Shaping a minibinder for an ABC transporter protein

A loop proline, preceded by two leucines and followed closely by a tyrosine, offers a hydrophobic ledge for a binder's helix. It belongs to our target, the ABC-2 type transport system ATP-binding protein from Dielma fastidiosa.

Target sequence: MLELNNISFTYTDEPFIENLSLMLDTNAPCILLSGKNGSGKTTLLNLMCELLPAYDGSIERHGMSIGYLPYQDCLIKDVSVLDNFRFYNRIFNDQDLELNDSFYNQLLQIFSIDYQHKKVKQCSSGEQKKCAIVCLLLSKADLLIFDEPFNALDFQSVLGFLRLIKEMKQEHLFLITTHTMDVIGKIADRLLIMEHGSLKADILGRKEIEAYLNDQYYAEIKTI

Starting minibinder, 90 residues: SRRRRRRFRRSVERIVRRFNRAPERLVEVLRELFGDDSKDIIKKLKEKHEKYIEKYEKFFGGPADNEDPNADDYSDEDEPPYIVYLKDDD

In silico complex, binder last:
Amino acid sequence: MLELNNISFTYTDEPFIENLSLMLDTNAPCILLSGKNGSGKTTLLNLMCELLPAYDGSIERHGMSIGYLPYQDCLIKDVSVLDNFRFYNRIFNDQDLELNDSFYNQLLQIFSIDYQHKKVKQCSSGEQKKCAIVCLLLSKADLLIFDEPFNALDFQSVLGFLRLIKEMKQEHLFLITTHTMDVIGKIADRLLIMEHGSLKADILGRKEIEAYLNDQYYAEIKTI
Amino acid sequence: SRRRRRRFRRSVERIVRRFNRAPERLVEVLRELFGDDSKDIIKKLKEKHEKYIEKYEKFFGGPADNEDPNADDYSDEDEPPYIVYLKDDD
Repeated sequence: MLELNNISFTYTDEPFIENLSLMLDTNAPCILLSGKNGSGKTTLLNLMCELLPAYDGSIERHGMSIGYLPYQDCLIKDVSVLDNFRFYNRIFNDQDLELNDSFYNQLLQIFSIDYQHKKVKQCSSGEQKKCAIVCLLLSKADLLIFDEPFNALDFQSVLGFLRLIKEMKQEHLFLITTHTMDVIGKIADRLLIMEHGSLKADILGRKEIEAYLNDQYYAEIKTI
Repeated sequence: SRRRRRRFRRSVERIVRRFNRAPERLVEVLRELFGDDSKDIIKKLKEKHEKYIEKYEKFFGGPADNEDPNADDYSDEDEPPYIVYLKDDD
């Protein structure tokens, strides 16, 4: 499990996150993190990943591995897609990627990757996003964090990714940020909503999440 | 408080030490995979890393009298230049 115990953080003289507590565990393994830009989502992810220090409170990983795919610029552009898979696999697993590995080949099929010998700089944004997602998935980390993973994906890749998450959440935690909430609502076990550096909502259960997202969707349409 | 400031500084120093070690592992793997062809890749990776850590250190690591009016601010939009992977509680 990952525990955030009364953490506080700031970029300036004024508090940005104050006294935030949050626990991520296997009881709700697929977690959606929502909030407007500037609400503190990325800051919270960076605190969880030990990239930013809290000035108060504690963060406990309890031996969990964490893999975090940030939104942008994580691939080596001048080498092939396959070279990136081999690079990150060596970083995560301390061994060469086996090209006959069943999980690796499952990922290629799910994301329709048949361009792995192509240089990344020659790939479309959608092709690059699929490669970055595969790179992180090869880590098999206990907690897998994806920042806006659905942007630029075609519909079949989104569906394949959702089916994979549904299977893998039996043994892994997923923390996913997205602006396209209707996509993940079918498989999310918990919805966290950030506003102004705090958790404004923490909704547990798929039925409760689906009801909440439907109500918010119709409320927003009514304001048009 | 003085106690919070000491803990914050120790945490920043730990994070900076980890960032300074991160390129060594990445460079080692690049050399193993690509041999002599890795030189330009390593150069680009080190440049991205140095930009990121320099911004981080200027914003969090120095005393307040080290303010550069031309320095970029570190904010909620700053992200690491590679996939982050944490293993073991070392």

Every structure and outcome here is computed, and none has been tested experimentally. Each variant is made from the running best and compared with it. Residues belong to the binder unless marked as the target's.

Variant 1 makes the replacements F8M and K87E. F8, in the first helix, rests on target P53 and Y55; loop residue K87 grazes target R61, S65 and F92. Is binding tightened or loosened?

Prediction: Tightened, by the look of it, and both replacements carry forward. M8 keeps the old contacts and adds target F9, while the E87 backbone hydrogen-bonds to target R61. Flexible methionine may fit better, but either replacement could be responsible.

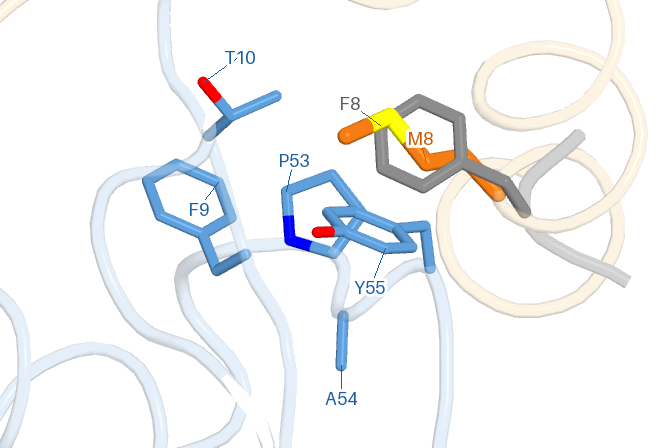
F8M beside target F9, P53 and Y55, with the old side chain gray, the new one orange and target residues blue. These views use one predicted model apiece and draw its polar contacts as dashes; some don't hold up in repeat predictions, and the text doesn't count them.

Variant 2 tries Y74L and L86V. Loop residue Y74 touches target L52; strand residue L86 meets target C49 and R61 and pairs backbones with target I66. In what direction, if any, does binding move?

Prediction: Downward, so the running best stands. L74 shifts to target Y11, and V86 keeps the same partners. Both side chains shrink and may fill their spaces less well.

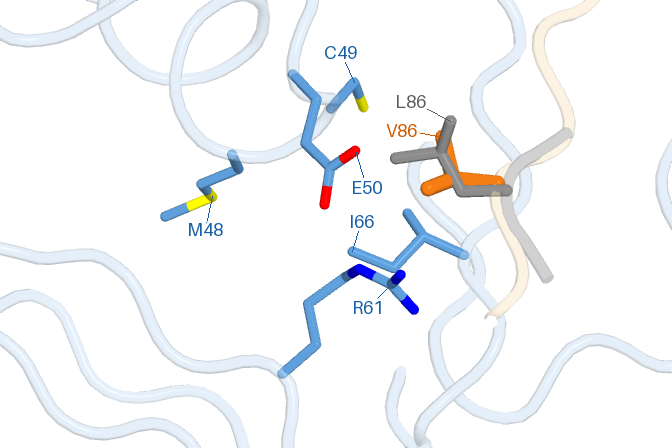
L86V with target C49, R61 and I66.

Variant 3 pairs R14E with E77D. R14, in the first helix, forms a salt bridge with target E50; loop residue E77 brushes target Q72. Does the binder hold on any differently?

Prediction: Yes, it loses some hold, and the pair is dropped. Neither new residue makes steady contact. Placing a negative charge near target E50 is the likelier cause.

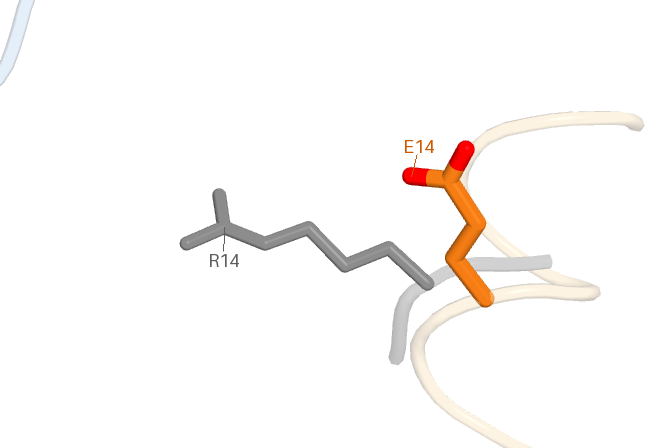
R14E, with the old binder overlaid on the new pose and no target residue near enough to draw.

Variant 4 combines Y56L, P80L and I83F. Y56, in the second helix, skims target L51 to P53. In the long loop, P80 touches target L51, and I83 occupies a hydrophobic pocket including target L69, Y88 and F92. Is binding left intact?

Prediction: Yes, essentially untouched; the running best stays. L80 adds target P70, while F83 reaches further around the pocket but loses the backbone hydrogen bond to target Y88. Gains and losses may cancel.

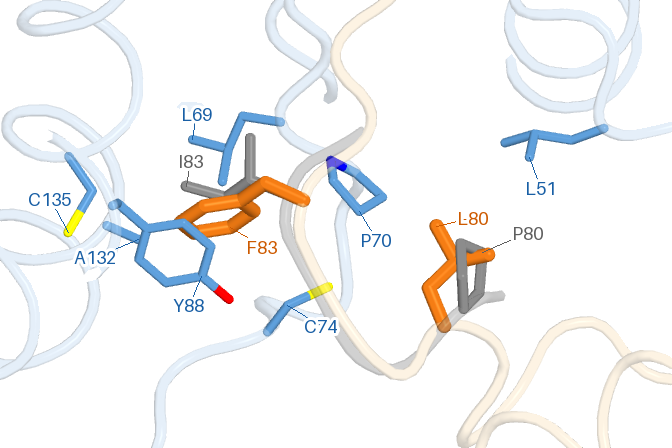
I83F and P80L with target L51, L69, P70 and Y88.

Variant 5 brings S11E and Y52W. S11, in the first helix, lies against target P53; Y52, in the second, grazes target L51. Is binding up, down or flat?

Prediction: Flat, and neither is kept. E11 still meets target P53, and W52 finds no steady partner, suggesting that the extra bulk adds little.

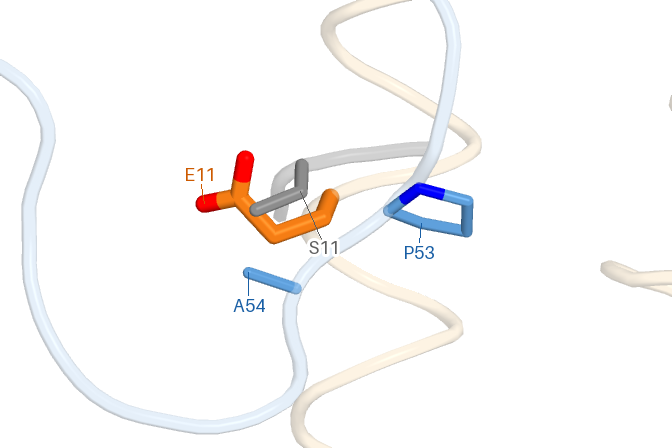
S11E beside target P53 and A54.

Variant 6 introduces P63L in the second helix and P69V in the following loop. Neither proline steadily touches the target. Does binding tighten or loosen?

Prediction: It appears to tighten, and both join the running best. L63 lies against target T10, Y11 and T12, while V69 makes no steady contact. The new packing is a plausible cause, though removing either proline could also help the backbone settle.

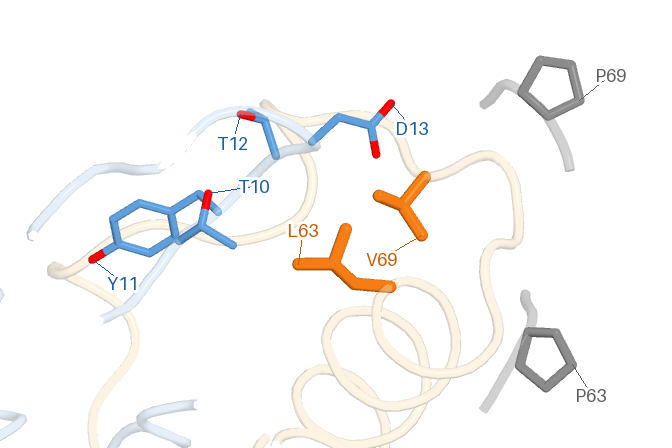
P63L and P69V with target T10, Y11 and T12, the old binder overlaid on the new pose.

Variant 7 carries S11D, R25K and D78E. S11 now touches target P53 and hydrogen-bonds to the backbone of target A54. R25, in the first helix, bonds to target D94 and the backbone of target R90. Loop residue D78 has no steady partner. Which way, if any, does binding move?

Prediction: Sharply downward; all three are discarded. D11 loses the hydrogen bond, K25 keeps its salt bridge, and E78 bonds to target N46 in place of binder D76. Aspartate cannot donate a hydrogen bond as serine does, which may matter now that the bond exists, but the loop's rearrangement could also be responsible.

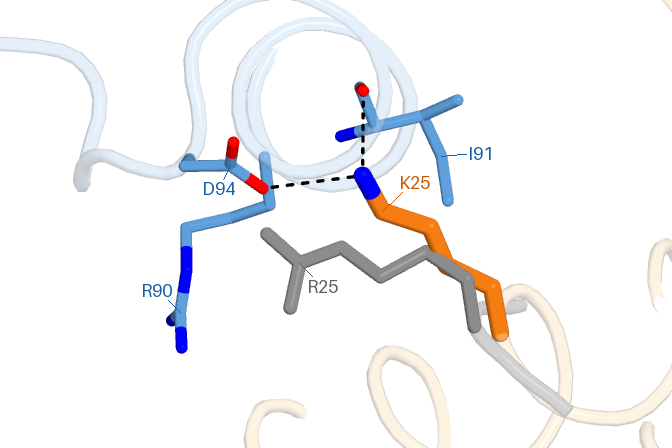
R25K with target R90, I91 and D94.

Variant 8 puts M8W and F19Y in the first helix, where M8 touches target P53 and F19 touches target L51. Does the binder's hold change?

Prediction: Yes, it weakens, so neither is kept. Y19 retains its partner and W8 adds target T10 and Y55, but binder L63 and R7 lose those respective contacts. Bulky tryptophan may be displacing its neighbors.

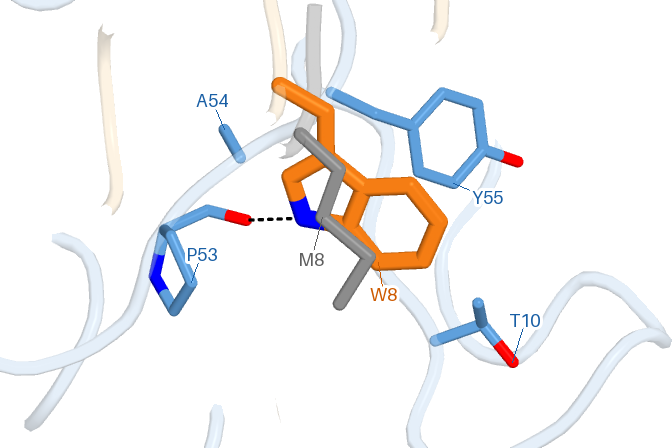
M8W with target T10, P53 and Y55.

Variant 9 tries L26H, E79G and V84T. L26, in the first helix, rests on target F87 and I91. Loop residue E79 touches target P70, near negatively charged target D147. Strand residue V84 meets target L51 and pairs backbones with target Y68. Does binding stay intact?

Prediction: Yes, and it improves; all three carry forward. H26 keeps both partners, T84 keeps the backbone pairing, and G79 makes no steady contact. Relief of charge repulsion is a reasonable explanation, though no variant isolates it.

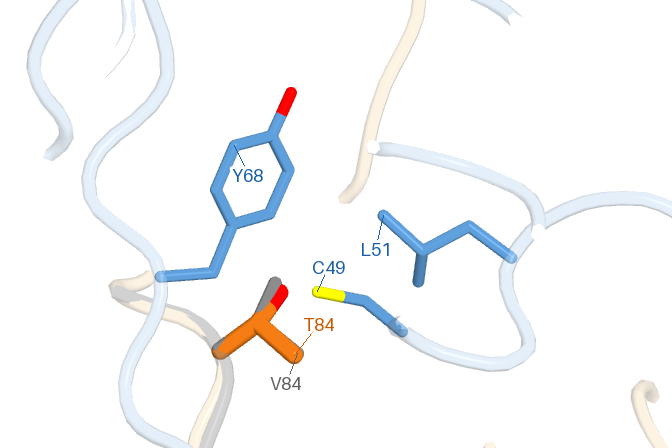
V84T with target C49, L51 and Y68.

Variant 10 combines F19Y, F59L and E77Q. F19 touches target L51, F59 in the second helix rests on target Y11, and E77 brushes target Q72. Up, down or flat for binding?

Prediction: Down, leaving the running best unchanged. Y19 keeps its contact and Q77 reaches target Y71, but L59 scarcely meets target Y11. Lost aromatic packing may be the cost, or the added hydroxyl of Y19, shared with variant 8.

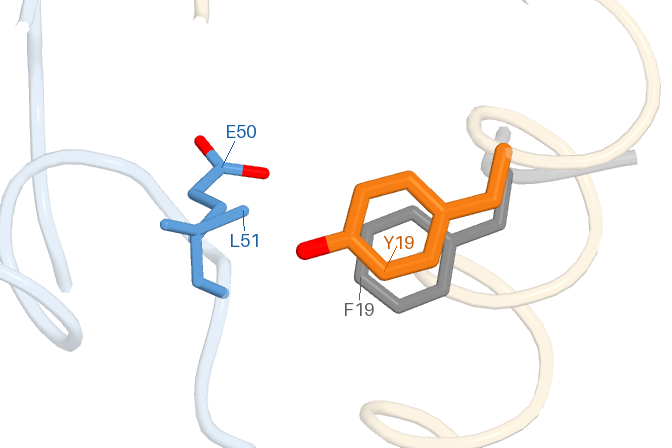
F19Y beside target E50 and L51.

Variant 11 pairs R4V with I83F. R4, in the first helix, touches target Y55 and bonds to the backbone of target D13; I83 sits in its pocket. Is binding tightened or loosened?

Prediction: Seemingly neither, and the pair is set aside. V4 retains target Y55 and F83 touches more of the pocket, but both lose their hydrogen bonds, perhaps an even trade.

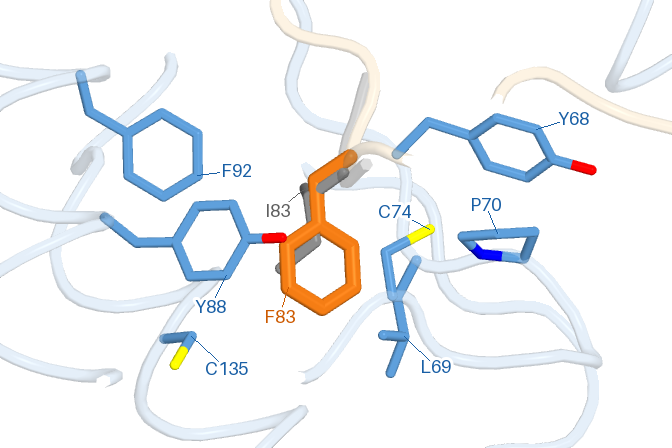
I83F with target L69, C74, Y88 and F92.

Variant 12 brings E24D, D76G and I83M. E24, in the first helix, has no steady partner; loop residue D76 meets target T42 and N46; I83 contacts target L69, Y88 and F92. In what direction does binding move?

Prediction: It stays put, as does the running best. D24 remains unengaged, and the G76 backbone bonds to target Y11 and N46. M83 adds target A132, C135 and L136, so the pocket seems to accept different hydrophobic shapes.

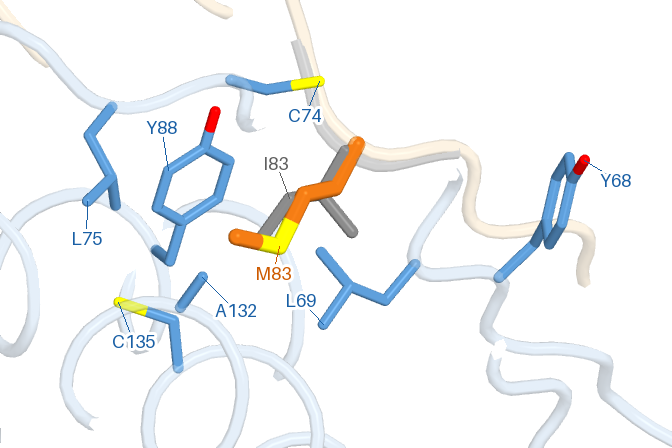
I83M with target L69, Y88, A132 and C135.

Variant 13 carries Y56W, P81I and L86V. Y56 lies against target L51 and bonds to its backbone; loop residue P81 grazes target C74; L86 touches target C49, E50 and R61. Does the binder hold on differently?

Prediction: Yes, it holds far less well, and none is kept. W56 shifts to target L52 without the hydrogen bond, I81 makes only glancing contact, and V86 loses target E50. Binder F60 also leaves target F9 and Y11. Tryptophan may disturb the second helix, though L86V, shared with variant 2, is also suspect.

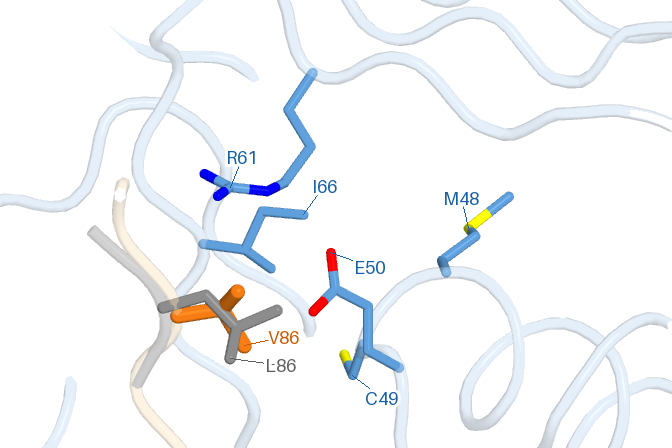
L86V with target C49, E50 and R61.

Variant 14 tries I83M and T84I. I83 occupies its pocket, and T84 pairs with target Y68. Do these replacements leave binding intact?

Prediction: Yes, essentially unchanged, so the running best remains. M83 again broadens its pocket contacts, and I84 adds target L51 while keeping the pairing. The backbone may matter more than the side chain at position 84.

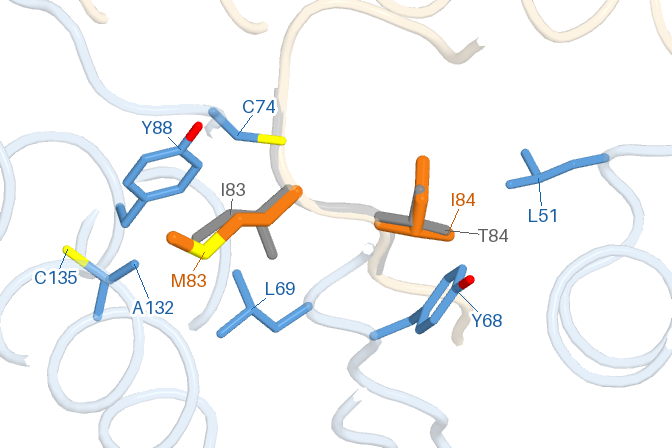
I83M and T84I with target L51, Y68, L69 and Y88.

Variant 15 combines R4N, R18Q and E77N. R4 meets target D13 and Y55; R18, in the first helix, rests on target E50 and bonds to its backbone; E77 brushes target Q72. Is binding up, down or flat?

Prediction: Flat, and none is adopted. N4 keeps only target Y55, while Q18 and N77 make glancing contacts. Both arginines' hydrogen bonds therefore seem dispensable.

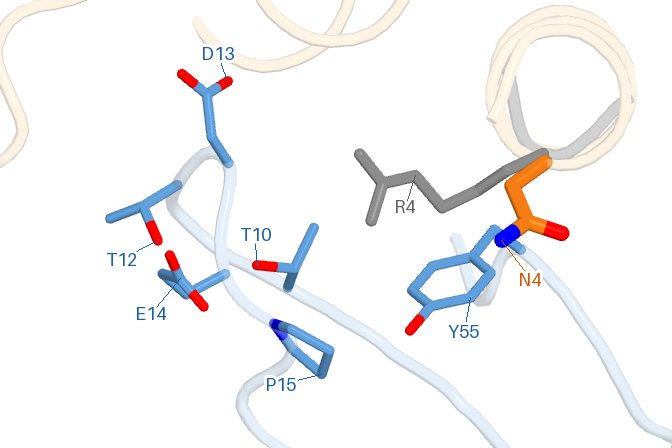
R4N with target D13, P15 and Y55.

The overall best is variant 9, carrying F8M, L26H, P63L, P69V, E79G, V84T and K87E. It is predicted to bind far better than the starting design, and its interface is modelled with confidence.

Final sequence: SRRRRRRMRRSVERIVRRFNRAPERHVEVLRELFGDDSKDIIKKLKEKHEKYIEKYEKFFGGLADNEDVNADDYSDEDGPPYITYLEDDD

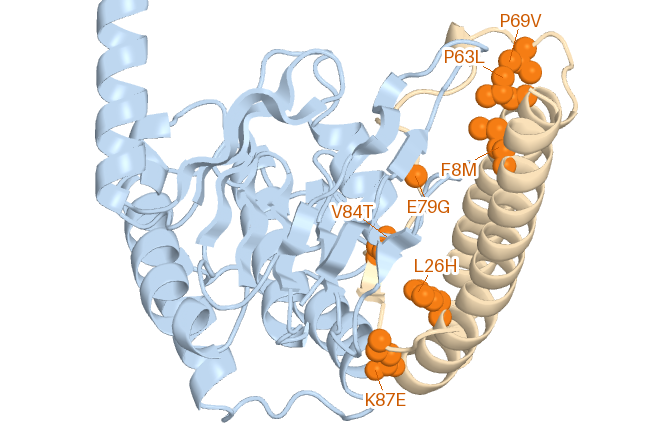
The final complex, with the target pale blue, the binder pale orange and side chains that differ from the start as orange spheres.

The predictions favor hydrophobic cover for target L51 to P53 from binder M8, V12, I15 and F19, with Y56 supplying a hydrogen bond. They favor aromatic F59 and F60 plus leucine at 63 around target Y11. H26, V29, L30 and L33 cover target F87, while positions 84 and 86 pair backbones with the target's strand, with leucine preferred at 86. The pocket accepts isoleucine, methionine or phenylalanine at 83, with no evident reward for extra contacts.

Among polar positions, the predictions favor serine at 11, positive charges facing target E50 and D94, and no acid beside target D147. They lean against tryptophan at 8 or 56, aspartate at 11, glutamate at 14, tyrosine at 19, leucine at 59 and valine at 86, although each of these appears only alongside other replacements.